Designing a Minibinder for an Archaeal Phosphotyrosine Protein Phosphatase

The target is a phosphotyrosine protein phosphatase from Archaea: MNKLKVLFVCTGNIDRSPTAEEIFRSYPGVEAKSAGTSELAPTRISKELVEWADLILVMEERHARSVLLNCPGQRSKIVVLGIEDVYKRGDPALRQIIKQKAEPIILGSLEERAH

The starting design is a minibinder of 70 residues: NPANLTPAERQARRIRELRRDLRDIERFIAKFEQEARANGDSQAIREVLEFGYRQYRNARRKLRRALAEQ

Here is the predicted structure of the unmutated complex.
Amino acid sequence: MNKLKVLFVCTGNIDRSPTAEEIFRSYPGVEAKSAGTSELAPTRISKELVEWADLILVMEERHARSVLLNCPGQRSKIVVLGIEDVYKRGDPALRQIIKQKAEPIILGSLEERAH
Amino acid sequence: NPANLTPAERQARRIRELRRDLRDIERFIAKFEQEARANGDSQAIREVLEFGYRQYRNARRKLRRALAEQ
């Protein structure tokens, strides 16, 4: 009930967004999911997932545009991380950049909810 | 050999990618401008268009810079 619901989005839902989900689903007070904008993604972005989320962290600007095409009222939930599609799932460098960019946003949101 | 692109070939590829991104942004903006004309300019639509216009300006600046470096 009080968990921060975080949705991570990339194109394929193969490397970047599943790695992010893996990292943050273990954080106390966080519920994490991931999705892709491609028709071929294992979990495709949907209105249901967008509405479920309190915070949507997208890897690139084009992913934000894809979410907004279907859910234009959701702009305030979306933050662009700026993480390029050059990593394999679980790559230590990918894990490091995901934490560097996403953790402050998520921890900040958790802190706001505690007040 | 794609793995060994010359500087000119890398720049040409970069320019093609920037042009493609610019076209995607233009289509995004056009869709929401049409929505605003048809159904009214809501706050949600204004926020989306502001987001799109900012991306358009940034993408055009990047393209102009890349063309100047040819």

The site centres on a target helix with a charged end (E61, R62 and R65) and a nonpolar patch (A64, L68 and L69) that leads on to P72 and R75. From the binder's first helix, D21 forms salt bridges with target R62 and R65, while I25, F28, K31 and F32 lie along the site. Its second helix presents V48, F51, R54 and Q55. All structures and changes in binding here come from computation, not experiment.

Trial 1. Problem: Binder F28 rests on target R65, L68 and L69, E47 grazes target R75, and F51 covers target A64, L68 and R75. What does F28I+E47S+F51Y do? Solution: It ranks worse than the start. The binder sits differently, with I28 against target G12 and L40, Y51 against target L40 and hydrogen-bonded to E39, and S47 without a stable partner. Altering both phenylalanines may undermine the original fit, but no single swap can be blamed.

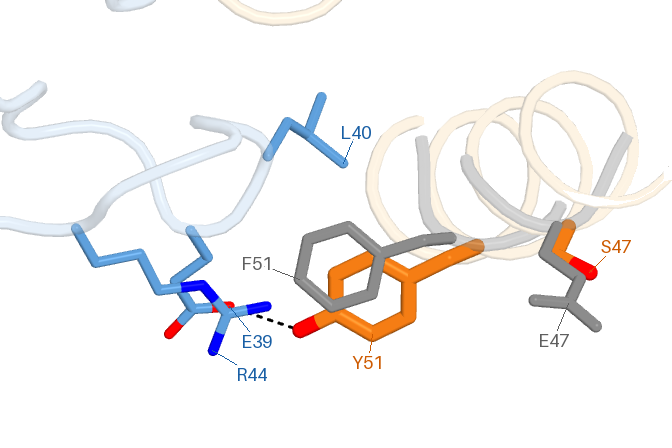
F51Y and E47S near target E39, L40 and R44, with the old binder overlaid on the new pose (old side chains gray, new ones orange, target residues blue). These views use one predicted model apiece and draw its polar contacts as dashes; a bond that most other predictions lack is treated as absent in the text.

Trial 2. Problem: Binder D24 only brushes target R65, and binder R14 and E69 make no lasting contact. How does R14Y+D24E+E69Q fare? Solution: It is predicted to be beneficial and becomes the parent sequence. E24 forms salt bridges with target R62 and R65, while Y14 and Q69 stay out of the interface. Glutamate's extra methylene plausibly brings the charge within reach of both arginines, although that swap is not tested alone.

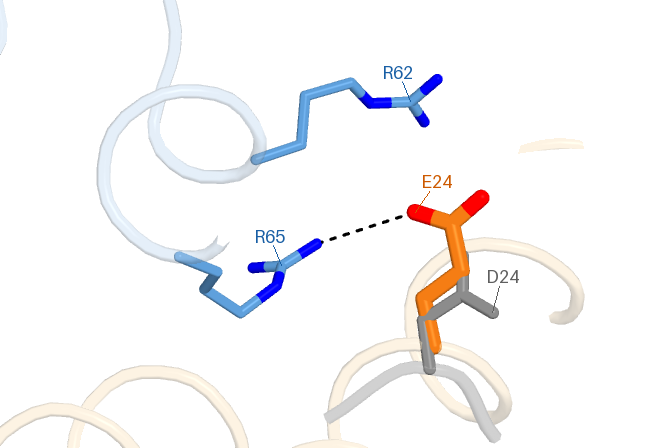
D24E beside target R62 and R65.

Trial 3. Problem: Binder Q55 lies against target E61 and R65 and hydrogen-bonds to the latter. What follows from Q55N, which keeps the amide on a shorter chain? Solution: The design ranks far worse. The binder shifts, leaving N55 just brushing target Q100. Binder E24 loses both salt bridges, and F51 leaves target R75. A shorter side chain that remains uncharged may hold target R65 too poorly to keep the helices in place.

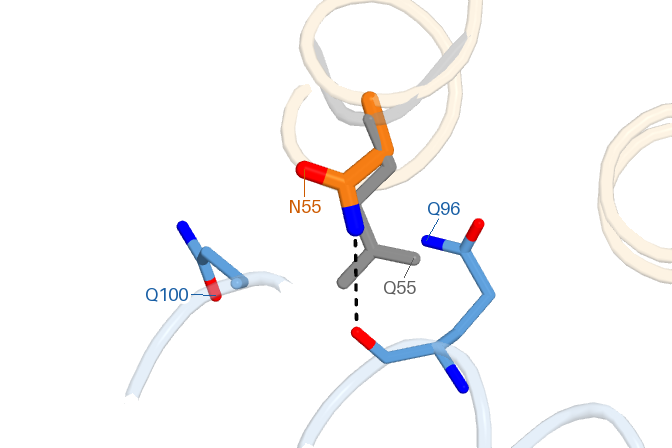
Q55N with target Q96 and Q100, the old binder overlaid on the new pose.

Trial 4. Problem: The ring of binder F28 spans target R65, L68 and L69. What happens with the flexible, nonpolar side chain of F28M? Solution: The swap is predicted to be strongly deleterious. M28 still meets target R65 and L69 but misses L68, and a new hydrogen bond from binder Q55 to target E61 does not compensate. The broad ring probably covers this patch in a way a slender chain cannot.

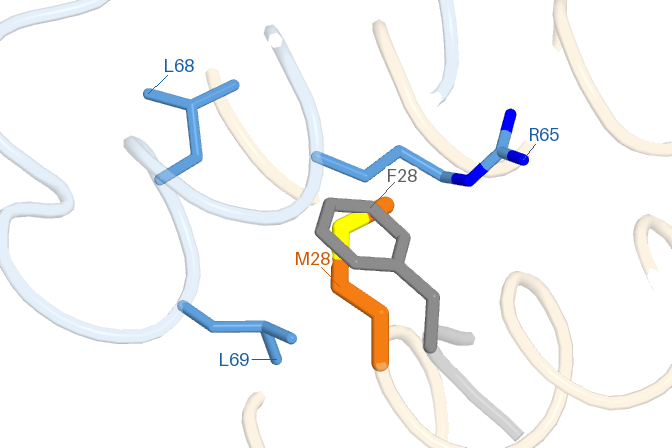
F28M against target R65, L68 and L69.

Trial 5. Problem: Binder F51 sits on target A64, L68 and R75. What is the effect of adding a hydroxyl through F51Y alone? Solution: It ranks worse than the parent sequence. Y51 hydrogen-bonds to target E61 and touches R65, L68 and R75, but no longer A64. Binder V48 also loses its packing with target L68, as does binder Q55 with target R65. Accommodating the hydroxyl seems to cost more in neighbouring contacts than the hydrogen bond returns.

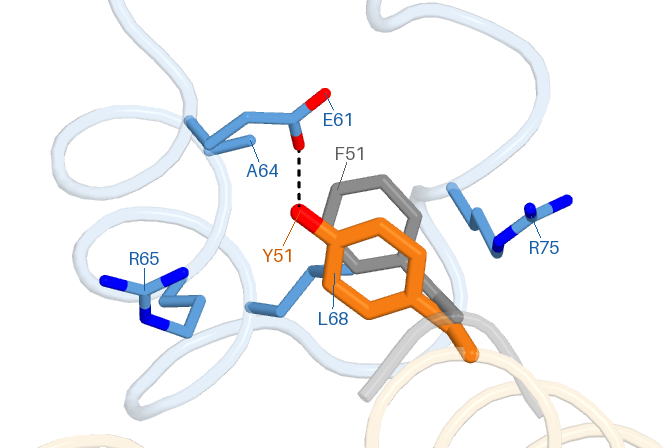
F51Y among target E61, A64, R65, L68 and R75.

Trial 6. Problem: Suppose binder F28, lying across target R65, L68 and L69, becomes a polar amide. Where does F28Q rank? Solution: Far worse, and the binder can no longer be placed reliably on the target. An amide is likely a poor partner for two leucines, whose side chains offer no hydrogen bonds to replace those it makes with water.

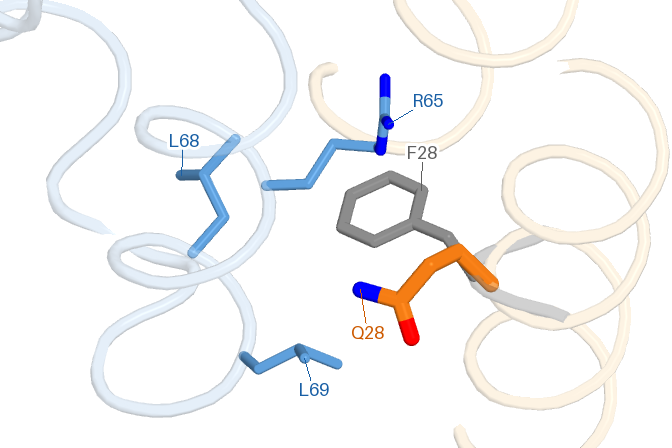
F28Q overlaid on the earlier design's pose, with target R65, L68 and L69.

Trial 7. Problem: Binder F32 contacts target L69 and P72. How does the smaller hydrophobic side chain of F32V compare? Solution: This swap is predicted to be deleterious. V32 makes only glancing contact with target L69 and none with P72. Valine is presumably too short to bridge the gap to this end of the patch.

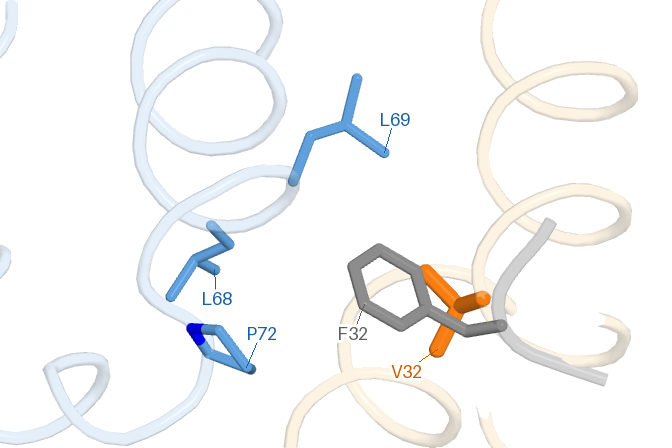
F32V near target L68, L69 and P72.

Trial 8. Problem: F28V puts a compact, branched side chain where the binder's ring meets target R65, L68 and L69. What is the result? Solution: The variant ranks far worse, with no dependable model of the complex. Taken with the methionine and glutamine results, this suggests that position 28 needs size and a flat face as well as nonpolar character.

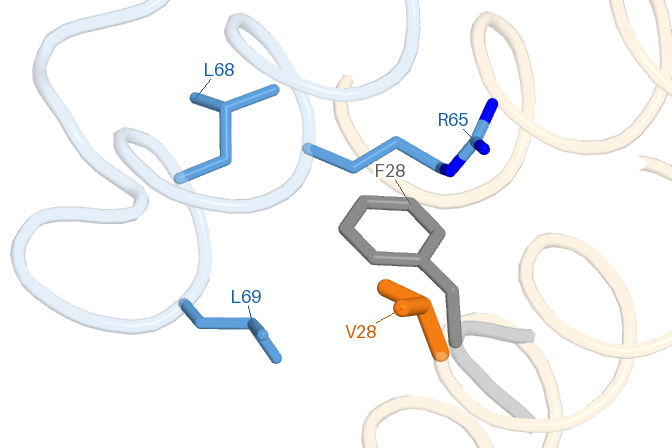
F28V superposed on the earlier design's pose, beside target R65, L68 and L69.

Trial 9. Problem: Binder I25 leans on the positively charged target R65. What comes of placing an acid there with I25E? Solution: The prediction is strongly deleterious, and the binder's position becomes uncertain. Arginine has a hydrocarbon stem as well as a charged tip, and isoleucine may suit that stem. A further acid could also crowd the charges of binder D21 and E24.

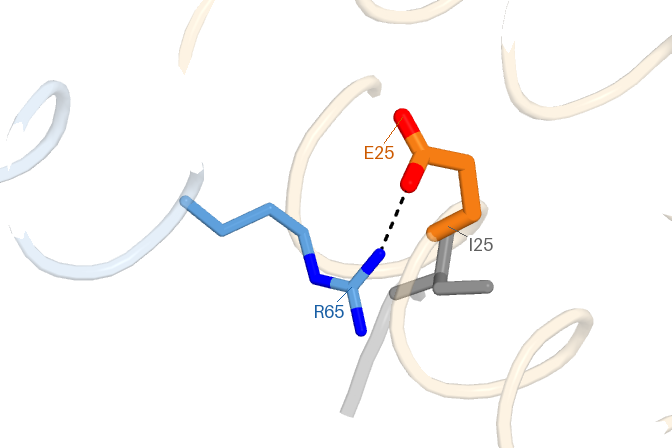
I25E next to target R65.

Trial 10. Problem: Binder K31 rests against target L69. Does K31H change the ranking? Solution: It ranks better and is carried into the parent sequence. H31 keeps the contact with target L69, and neighbouring binder F32 now reaches target L68 too. A compact, mostly uncharged ring may suit the leucine better than a flexible lysine does, letting F32 settle onto the patch.

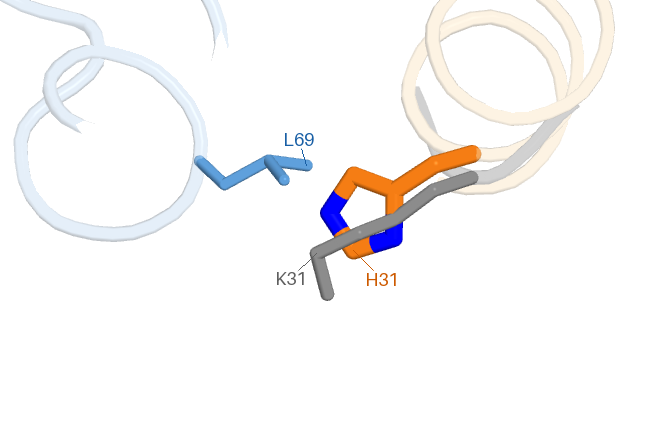
K31H beside target L69.

Trial 11. Problem: Binder Q55 touches target E61 and hydrogen-bonds to target R65. How does a large polar aromatic, Q55Y, do here? Solution: It ranks far worse, and no trustworthy arrangement of the two proteins emerges. The rigid ring may be too bulky for the space beside these charged residues.

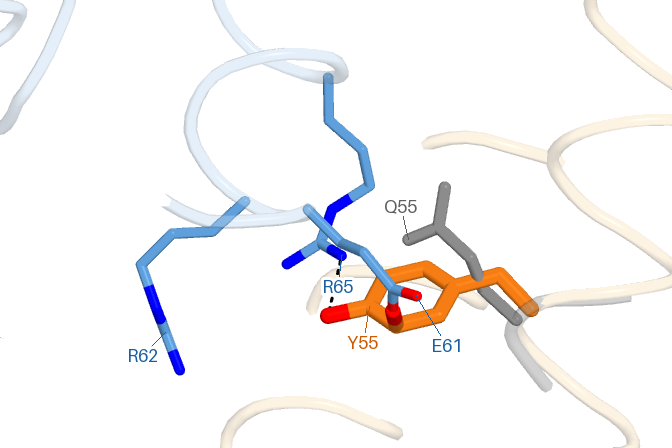
Q55Y with target E61, R62 and R65.

Trial 12. Problem: Binder E24 pairs with target R62 and R65, A44 skims target P72 and G73, and Q55 meets target E61 and R65. What about E24N+A44R+Q55R? Solution: Together they are predicted to be strongly deleterious, leaving the binding mode unresolved. Removing an acid and adding two arginines probably sets the binder against an arginine-rich site, though the three effects cannot be separated.

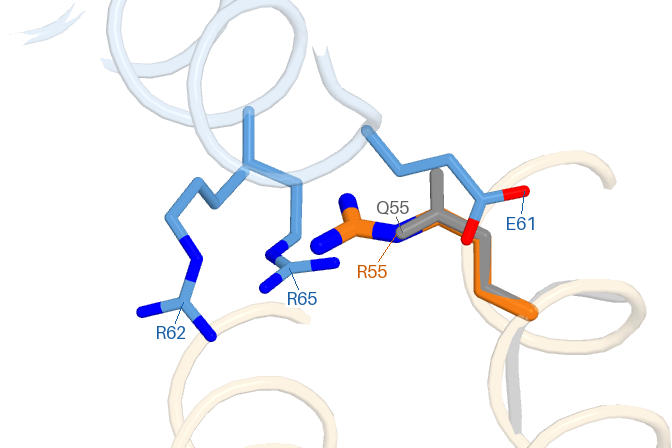
Q55R placed on the earlier design's pose, near target E61, R62 and R65.

Trial 13. Problem: Binder I45 has only a marginal contact with target P72. What does its isomer bring in I45L? Solution: The design ranks worse. L45 has no persistent target contact, and binder R20 is no longer close to the like charge of target R62. These small changes do not readily explain the result.

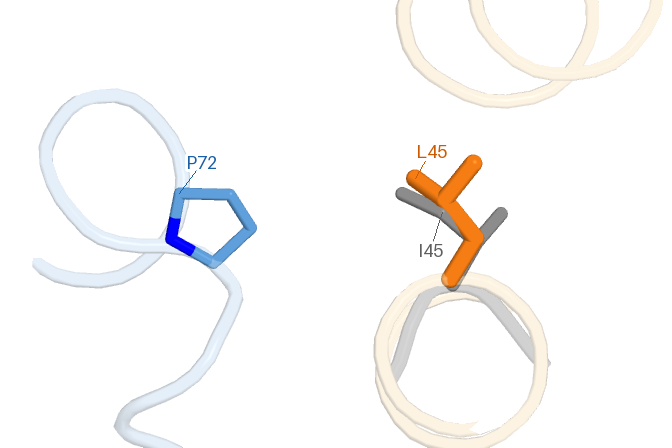
I45L near target P72.

Trial 14. Problem: Binder R20 lies near the like charge of target R62, F32 covers target L68, L69 and P72, and Q55 meets target E61 and R65. How does R20Q+F32I+Q55R rank? Solution: Far worse, with no reliable placement of the binder. Any relief of repulsion at position 20 is presumably outweighed by losing the ring at 32, putting a positive charge beside target R65, or both.

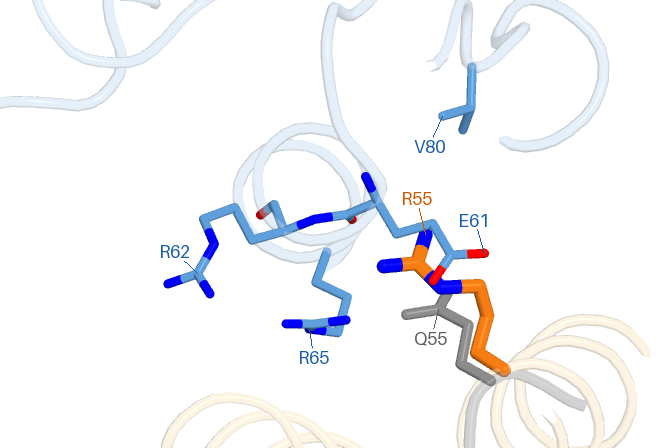
Q55R overlaid on the earlier design's pose, with target E61, R62, R65 and V80.

Trial 15. Problem: Binder E24 bridges target R62 and R65, F28 spans target R65, L68 and L69, and H31 touches target L69. What does E24Q+F28L+H31V yield? Solution: The combination is predicted to be strongly deleterious, and the complex is too uncertain to read contacts from. One charge and two rings disappear from the first helix at once, and any of these losses could contribute.

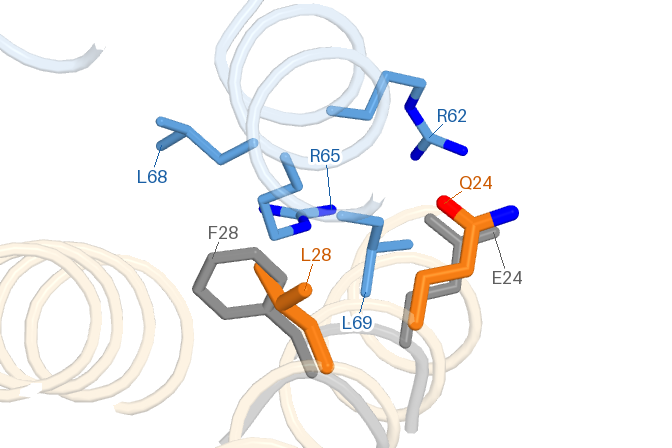
F28L and E24Q superposed on the earlier design's pose, with target R62, R65, L68 and L69.

Trial 16. Problem: Binder Q55 contacts both the acidic E61 and the basic R65 of the target. Which way does Q55D move the design? Solution: It is predicted to be beneficial and joins the parent sequence. D55 forms a salt bridge with target R65 while still touching the like-charged E61. Binder E47 now packs against target R75, and F51 adds target E61, while binder R20 is no longer near target R62. Since the similarly sized asparagine ranks far worse in an earlier parent sequence, charge is the likely advantage.

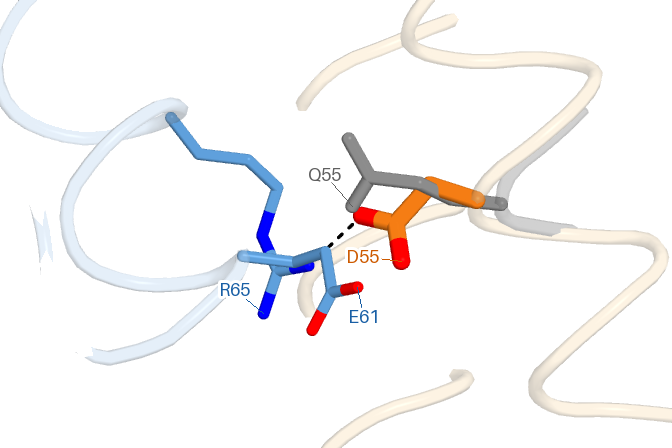
Q55D with target E61 and R65.

Trial 17. Problem: Binder V48 sits on target L68 and P72, while binder A59 and R60 have no regular partners. What is the effect of V48P+A59K+R60K? Solution: It is predicted to be roughly neutral, so the parent sequence stays. P48 keeps target P72 but loses L68, and K59 forms a salt bridge with target E61 while approaching the positive R65. K60 remains out of contact. Binder A44 and F51 gain packing with target P72 and R65 respectively, and binder R20 is again near target R62. Gains and losses may simply cancel.

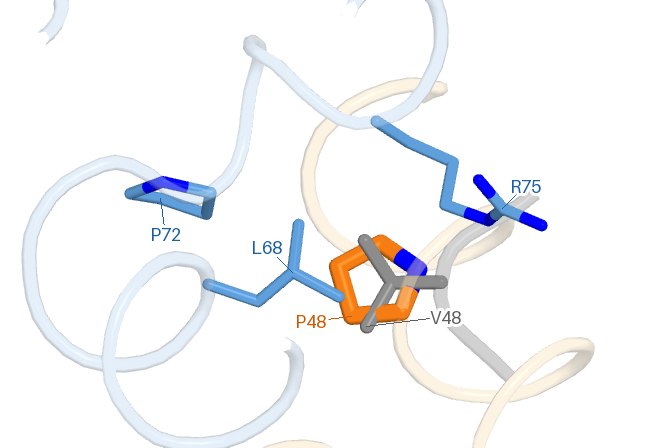
V48P near target L68, P72 and R75.

The best design carries R14Y+D24E+K31H+Q55D+E69Q, ranks far better than the start and has a confidently predicted interface. Its sequence is: NPANLTPAERQARYIRELRRDLREIERFIAHFEQEARANGDSQAIREVLEFGYRDYRNARRKLRRALAQQ

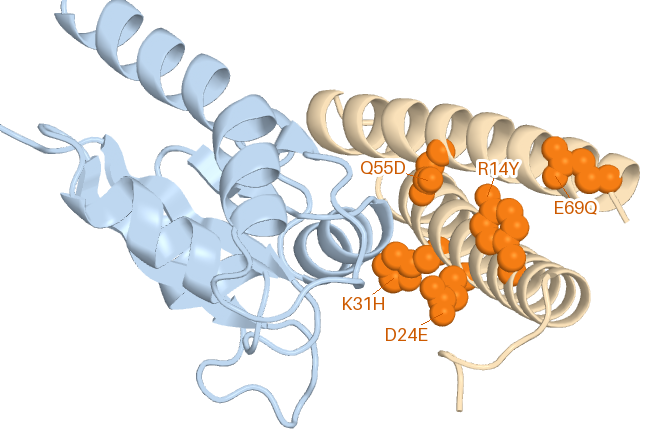
The whole final complex, with the target pale blue, the binder pale orange and side chains that differ from the start as orange spheres.

What does this target want from a binder? The predictions favor acids around its arginines: binder D21 and E24 pair with target R62 and R65, and binder D55 engages R65 from the second helix. Placement matters, because binder position 25 does far better with isoleucine than with glutamate. Over the target's nonpolar patch of A64, L68, L69 and P72, they favor phenylalanines at binder positions 28, 32 and 51, flanked by H31 and V48.

The predictions disfavor smaller or polar replacements for binder F28, a small side chain at 32, a hydroxyl at 51 and leucine at 45. At binder position 55, asparagine and tyrosine rank poorly, as do both combinations containing arginine. A new hydrogen bond appears to be a poor trade when it costs packing against target L68.